# Reshaping a nanobody against a bacterial phosphatase

The target is serine/threonine protein phosphatase 1 from the Rhizobium/Agrobacterium group. Its site spans strands, helices and neighboring loops, mixing nonpolar and charged residues.

Target sequence: MSDSLARSREGSKAGRQPRPRVSMDIAEIPTYAIGDVHGRLDLLQKAEEAIVRDAEHLPGTKLIVMLGDYVDRGPQSAHVLSHLMDPAPEGFERICLAGNHEIVMLDYIDGWASYDDWMTMGAAELLRSYGLDPDHLPLVFRSGAQLDAFIRQSLPHTHIDFIRAMPIMLDTPDVVFVHAGIDPRVTLEEQADDDLAFIRQRFLESPLPLPKLIVHGHTPSDQPDVQPMRLNLDTRAFRSGKLSVARFWQGQVHLFST

Starting nanobody: QVQLVESGGGLVQAGGSLRLSCAASGRTFSTSTMGWFRQAQGKEREFVATISRSFGTTYYTNSVKGRFTISRDDATNTVYLQMNSLKPEDTAIYYCAADTRGTYLYPIPASLVNYWGQGTQVTVSS

Predicted structure:
Amino acid sequence: MSDSLARSREGSKAGRQPRPRVSMDIAEIPTYAIGDVHGRLDLLQKAEEAIVRDAEHLPGTKLIVMLGDYVDRGPQSAHVLSHLMDPAPEGFERICLAGNHEIVMLDYIDGWASYDDWMTMGAAELLRSYGLDPDHLPLVFRSGAQLDAFIRQSLPHTHIDFIRAMPIMLDTPDVVFVHAGIDPRVTLEEQADDDLAFIRQRFLESPLPLPKLIVHGHTPSDQPDVQPMRLNLDTRAFRSGKLSVARFWQGQVHLFST
Amino acid sequence: QVQLVESGGGLVQAGGSLRLSCAASGRTFSTSTMGWFRQAQGKEREFVATISRSFGTTYYTNSVKGRFTISRDDATNTVYLQMNSLKPEDTAIYYCAADTRGTYLYPIPASLVNYWGQGTQVTVSS
Repeated sequence: MSDSLARSREGSKAGRQPRPRVSMDIAEIPTYAIGDVHGRLDLLQKAEEAIVRDAEHLPGTKLIVMLGDYVDRGPQSAHVLSHLMDPAPEGFERICLAGNHEIVMLDYIDGWASYDDWMTMGAAELLRSYGLDPDHLPLVFRSGAQLDAFIRQSLPHTHIDFIRAMPIMLDTPDVVFVHAGIDPRVTLEEQADDDLAFIRQRFLESPLPLPKLIVHGHTPSDQPDVQPMRLNLDTRAFRSGKLSVARFWQGQVHLFST
Repeated sequence: QVQLVESGGGLVQAGGSLRLSCAASGRTFSTSTMGWFRQAQGKEREFVATISRSFGTTYYTNSVKGRFTISRDDATNTVYLQMNSLKPEDTAIYYCAADTRGTYLYPIPASLVNYWGQGTQVTVSS
């Protein structure tokens, strides 16, 4: 069994490769952002149905921006990933941004995070969604390396490749879509992937001005958190049943939820 | 039933230009993110460029940025790769690629490509 899974987790920032950053102008594209899904396929499908109805009379091809955190906690992580790999609804394109839960899943698979660290993310439900028993599997193997190798071989490589390819940010002239937020002390070009997926208080509590509207999730609130220069769509859907959506069109933001 | 047919490869001196074409048939072009990959002898197939269907978003591998341009013509179901300032390290078989399952506004991983062309050889002499 390879020692790569036991490799020093402190020796690099998880050994990650930089993720793509997408730039486009959405002025002529009706655009919908969806908050953290966390294994709630039922809510994702309801949100998509509501989006299709809302867009019925809007022109052209529409865009759905998934803000990350598709896996863990809720019951259907595997199905959420398969669903997001299927085509978007007719008349839509979809971009799936990486959340910290997708990144930590890859850290585990690549040997940068331990099984126990990964389980603190709510990954037990992820394993169950693939037909694996997180309570029993650790008892079957003589070592953590053997457990990790078995889990790694049991996960579909197409799901892993899909997650590896996810961009970290969608940058537009007036709005940035990102999982967590930005570091307000540096320019958008200088942002580290780690901050874009993991930042909390350094972004949320900063008095510094933001360069444009930042649309994000990651740090849950009971309702969408609407601020002049940031919009948080993480309404803790896996528990609340409320998956929040924002439409961006003609300079206006319209909020709705499941 | 998807068919991608490349053309435009050949031998060219360093600093020269070539234009590759990929003609697509059926529903592949209208519902797909299209791209170009290349495979040098003894190497794995690598991403070169991609263009989204709906928004014209393009991405390039770093080694070709500023030298290569991907474009698409929806009227003829054709994607192009204009290759300028060619270098010997650009020598490879170039493959047209499509992913019909999802809409990726960013580089398509090779493992997610579900339709490949036959390839066209580009050879850049020093």

Structures and outcomes here all come from computer prediction, with nothing measured in an assay. Numbering is sequential along each chain, not by an antibody scheme. Each step swaps nanobody residues in the reference, the best design so far.

## Step 1: R101F

Arg101 in CDR3 grazes the target's Met85 and Pro87. What does an aromatic ring do here?

Result: The swap is computed to be unfavorable. Phe101 packs against Met85, but the binder's Leu105 leaves the target's Ile95. Losing arginine's polar group may outweigh the added packing.

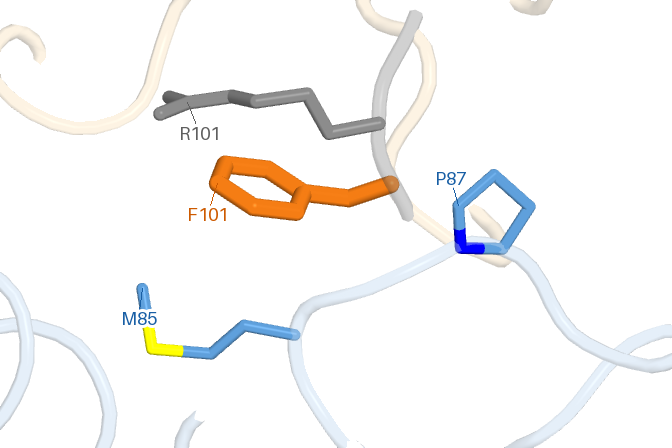
R101F beside the target's Met85 and Pro87, with the old side chain gray, the new one orange and target residues blue. Throughout, dashed lines are the polar contacts of just the one model drawn; only those that persist from model to model count as bonds in the text.

## Step 2: T57V

Thr57 in CDR2 lightly touches the target strand at Val22, Ser23 and Met24. Does replacing its hydroxyl with a methyl matter?

Result: The computed effect is neutral, so the reference stays. Val57 rests on Met24, while the binder's Ser54 and Phe55 lose the target's Thr61 and Leu63, respectively. Gain and losses probably cancel.

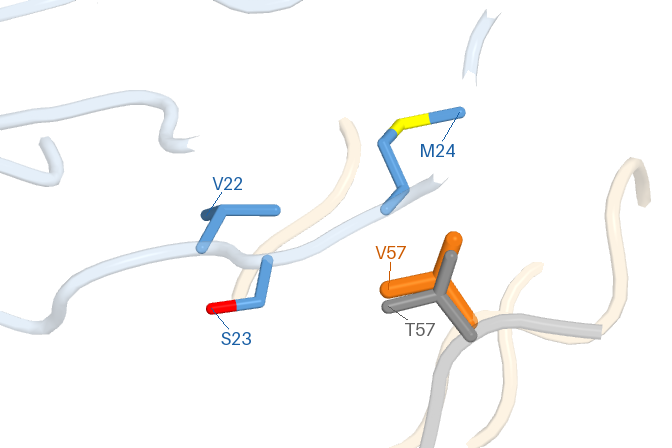
T57V with the target's Val22, Ser23 and Met24.

## Step 3: F55Y and P107L

Phe55 in CDR2 sits against the target's Met24, Ile29, Thr61, Leu63 and Glu93, while Pro107 in CDR3 meets its Pro20. How do tyrosine and leucine fare?

Result: The pair is computed to be strongly unfavorable, with no reliable pose. A hydroxyl may suit this largely nonpolar patch poorly, or removing proline may loosen CDR3.

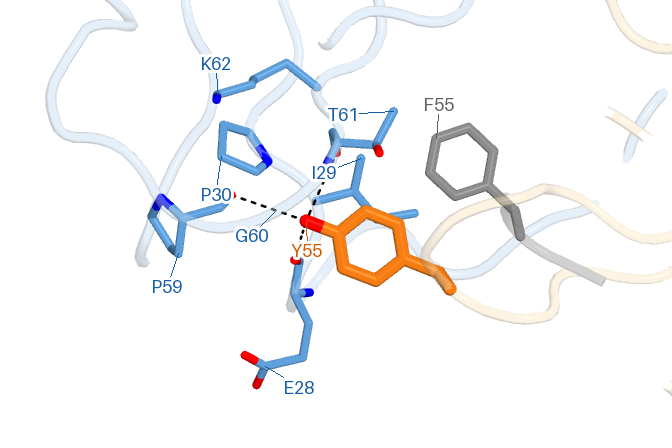
F55Y near the target's Ile29, Thr61 and Lys62.

## Step 4: F55W, Y59A, Y106F and S111T

Phe55 occupies its patch, and Tyr59 brushes the target's Arg21. Tyr106 lies on the target's Ile95, Ala165, Met166 and Pro167, and Ser111 hydrogen-bonds to its Asp161. What follows from swapping all four?

Result: The computed outcome is unfavorable, and the pose shifts. Trp55 additionally reaches Lys62, Ala59 grazes Val22, and Phe106 keeps only Ile95. Thr111 meets Thr158 and Asp161 without the hydrogen bond, while the binder's Leu112 trades Thr158 and Phe162 for Met85. A weakened grip on the helix is a plausible cause.

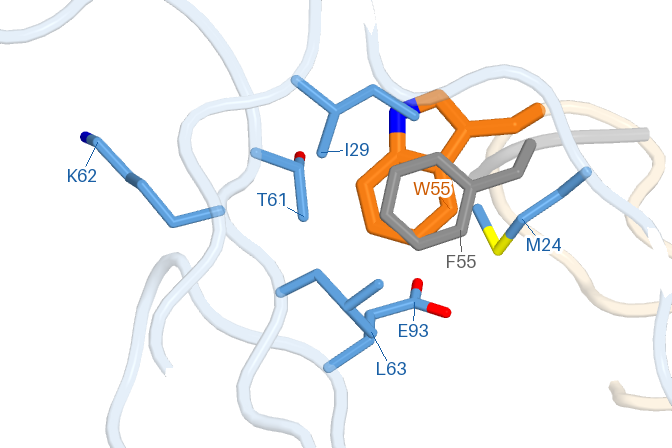
F55W among the target's Met24, Ile29, Thr61, Lys62, Leu63 and Glu93.

## Step 5: S54K

Ser54 in CDR2 contacts the target's Thr61 and hydrogen-bonds to its Glu93. What does a positive charge bring?

Result: Lysine is computed to be unfavorable. It touches both residues but forms neither the hydrogen bond nor a salt bridge, so here the lost bond may go uncompensated.

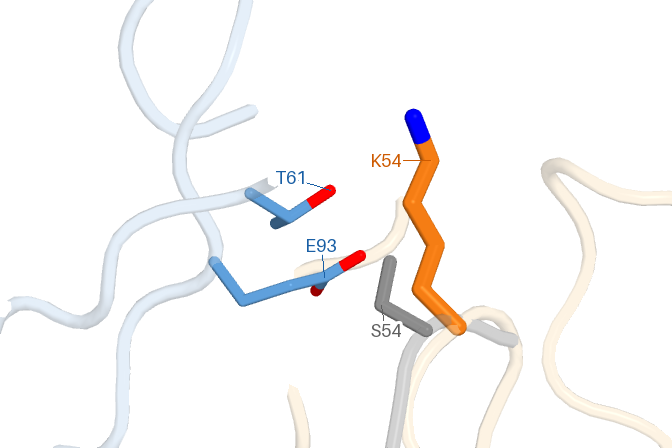
S54K next to the target's Thr61 and Glu93.

## Step 6: T100P

Thr100 in CDR3 has no lasting contact with the target. Does proline make a difference?

Result: This swap is computed to be favorable and becomes the reference. Pro100 also stays off the target, and the binder's Leu105 loses Ile95, so contacts do not explain the gain. Proline's restricted backbone may help shape the loop.

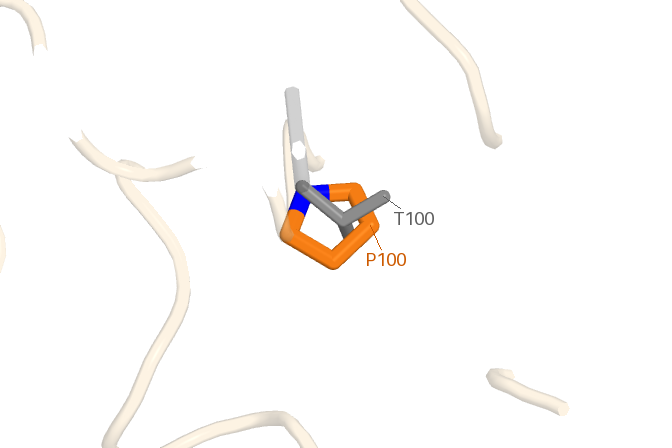
T100P, with no target residue close enough to draw.

## Step 7: S54V and R101F

Ser54 still bonds to the target's Glu93, and Arg101 now leans on its Pro87. What if both turn nonpolar?

Result: Together they are computed to be highly unfavorable, leaving the pose uncertain. R101F already hurt alone, and valine cannot hydrogen-bond through its side chain, so both may contribute.

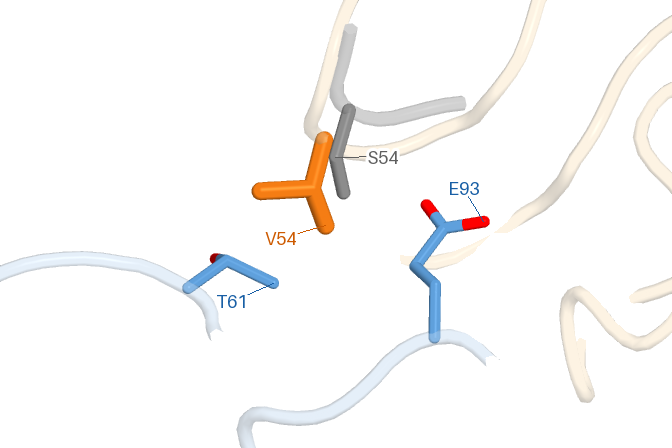
S54V beside the target's Thr61 and Glu93.

## Step 8: R53H, F55V, Y104H and Y106K

Arg53 in CDR2 forms a salt bridge with the target's Glu93 and bonds to its Phe92 backbone. Phe55 covers its patch, Tyr104 skims the target's Glu93 and Arg94, and Tyr106 now meets its Val22, Ala165 and Pro167. How does this combination compare?

Result: It is computed to be very unfavorable, and no dependable pose emerges. Histidine is shorter than arginine and mostly uncharged, valine covers less surface, and lysine brings charge to nonpolar neighbors. Any of these could be responsible.

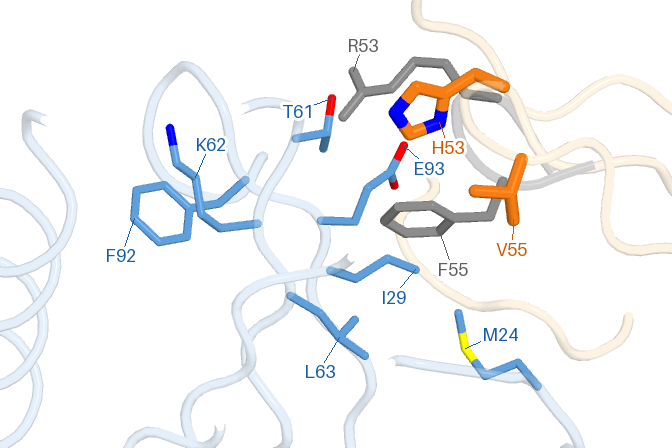
F55V and R53H, laid onto the reference's pose, near the target's Met24, Ile29, Phe92 and Glu93.

## Step 9: R53Y, S54R, Y106A and S111D

Arg53 and Ser54 engage the target's Glu93, Tyr106 its Val22, Ala165 and Pro167, and Ser111 its Asp161. What happens when the charges are rearranged?

Result: The computed change is strongly unfavorable. Tyr53 makes no stable contact, Arg54 lies against Thr61 and Glu93, and Ala106 only grazes Pro20 and Ala165, as the binder's Tyr104 takes over Val22 and Pro167. Asp111 meets Thr158 but sits near the like-charged Asp161. That repulsion and the lost salt bridge are likely costs.

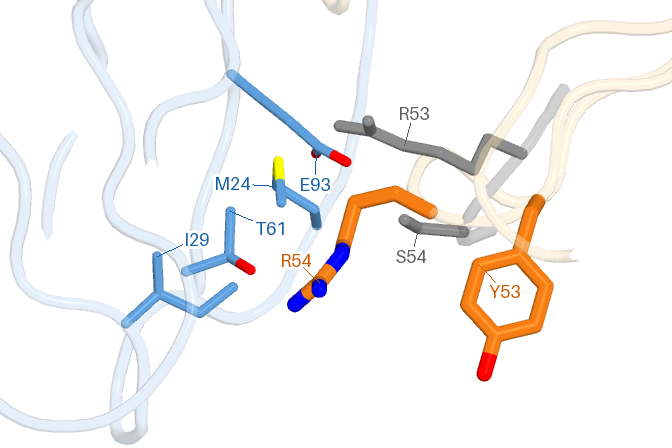
S54R and R53Y, with the old binder laid onto the new pose, near the target's Thr61 and Glu93.

## Step 10: T57R and Y59F

Thr57 brushes the target's Ser23 and Met24, and Tyr59 its Arg21. How much do these light contacts matter?

Result: The pair is computed to be markedly unfavorable. Arg57 bonds to the Ser23 backbone, but Phe59 loses steady contact and the binder's Ser54 leaves Thr61. These small changes hardly explain so large a drop.

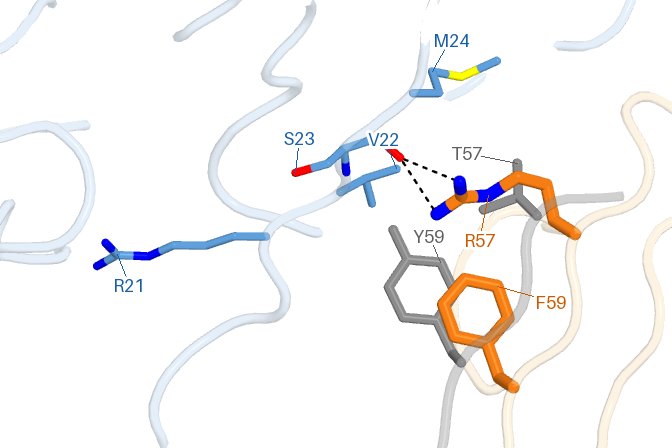
T57R and Y59F along the target's Arg21, Val22, Ser23 and Met24.

## Step 11: F55Y, Y59F, Y104R and L112Y

Phe55 holds its patch, Tyr59 skims the target's Arg21, Tyr104 its Glu93 and Arg94, and Leu112 in CDR3 rests on its Thr158 and Phe162. What do these replacements yield?

Result: A strongly unfavorable outcome is computed, without a trustworthy pose. Arg104 might repel Arg94, and Tyr112 might crowd the helix. F55Y and Y59F each appeared in earlier setbacks, though never alone.

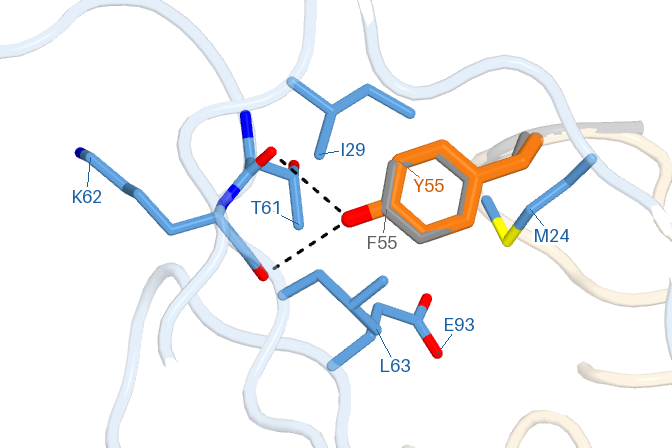
F55Y among the target's Met24, Ile29, Thr61, Leu63 and Glu93.

## Step 12: T57L, Y104F, Y106V and I108L

Thr57 and Tyr104 touch the target only lightly, Tyr106 lies on its Val22, Ala165 and Pro167, and Ile108 has no steady contact. How does an entirely nonpolar set fare?

Result: The set is computed to be favorable and is carried forward. Leu57 packs against Val22 and Met24, and Val106 against Pro20 and Pro167, while Leu108 stays clear. Backbone hydrogen bonds now link Phe104 to Arg94 and Val106 to Ala165. CDR3 may be settling closer, though no single swap can be credited.

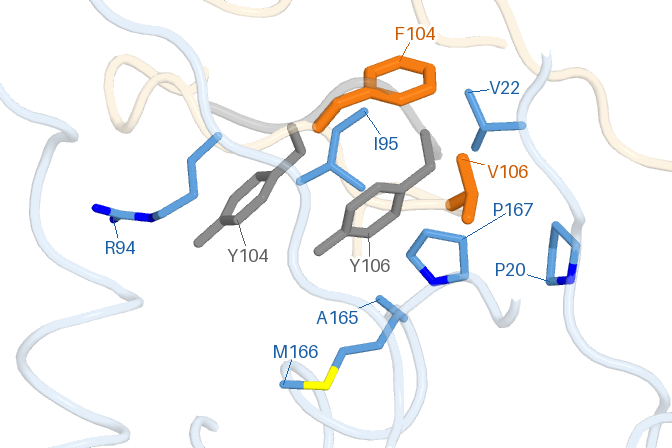
Y106V and Y104F with the target's Pro20, Val22, Arg94, Ala165 and Pro167.

## Step 13: S54R and P109K

Ser54 contacts the target's Thr61 and bonds to its Glu93, while Pro109 in CDR3 meets its Asp161 and Ala165. What do two long, basic side chains do?

Result: Computed to be favorable, the pair enters the reference. Arg54 keeps both neighbors but loses the hydrogen bonds. Lys109 additionally reaches Arg164, and the binder's Leu112 gains Asp161. Neither new residue forms a salt bridge, so broader helix packing may be the benefit. S54R's own share is unknown.

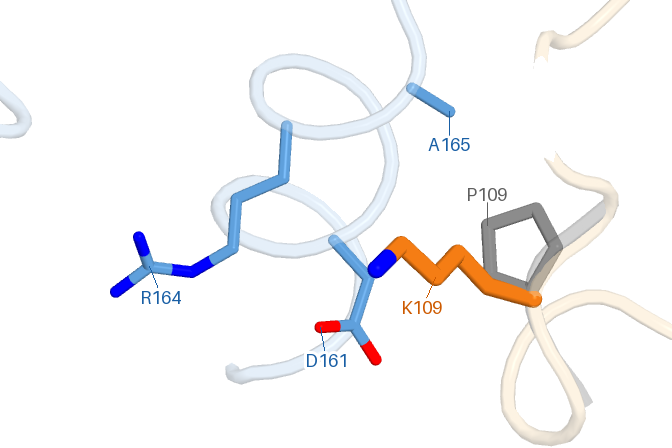
P109K against the target's Asp161, Arg164 and Ala165.

## Step 14: S111Q

Ser111 in CDR3 still hydrogen-bonds to the target's Asp161. How does a longer polar side chain compare?

Result: Glutamine is computed to be strongly unfavorable. It merely brushes Thr158 and Asp161, and the binder's Lys109 loses Arg164, although Arg54 gains a backbone bond to Glu93. Serine's compact hydroxyl probably fits best, since the threonine and aspartate variants also lost the Asp161 bond.

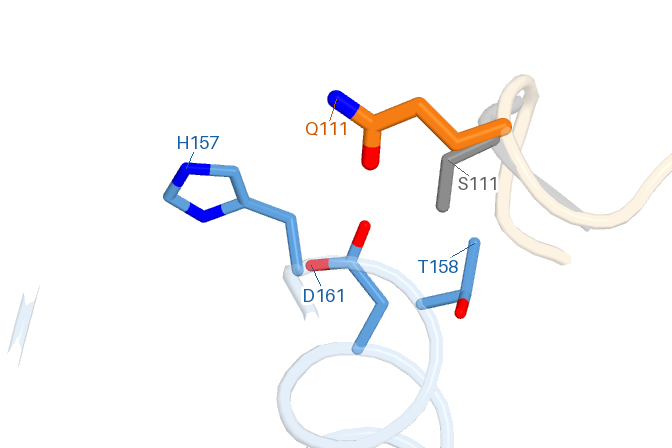
S111Q near the target's His157, Thr158 and Asp161.

## What this target wants

The best design comes from step 13 and carries S54R, T57L, T100P, Y104F, Y106V, I108L and P109K. It is computed to be far more favorable than the start, with a confidently predicted interface.

Final nanobody: QVQLVESGGGLVQAGGSLRLSCAASGRTFSTSTMGWFRQAQGKEREFVATISRRFGLTYYTNSVKGRFTISRDDATNTVYLQMNSLKPEDTAIYYCAADPRGTFLVPLKASLVNYWGQGTQVTVSS

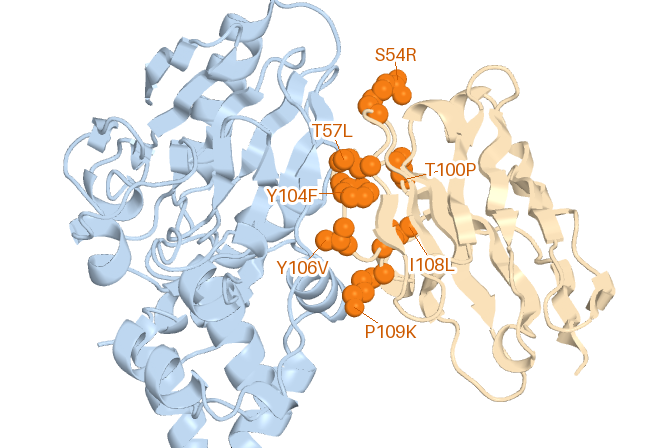
The final complex, with the target pale blue, the binder pale orange and the changed side chains as orange spheres.

In CDR2, the predictions favor Arg53 paired with the target's Glu93, Phe55 on the patch around Met24, Ile29 and Leu63, and a nonpolar residue such as Leu57 beside Val22.

In CDR3, they favor Pro100 away from the interface and the binder's Arg101 bonded to the Met85 backbone. The binder's Gly102, Thr103 and Phe104 hydrogen-bond to Arg94, while compact, nonpolar Val106 sits against Pro20 and Pro167. The target's helix from Thr158 to Ala165 takes packing from Leu105, Lys109 and Leu112, and a short hydrogen bond donor, Ser111, at Asp161.

Single swaps argue against Phe101, Lys54 and Gln111. Combined swaps suggest, less firmly, avoiding an acid at binder position 111 and any replacement of Arg53, Phe55 or Tyr59.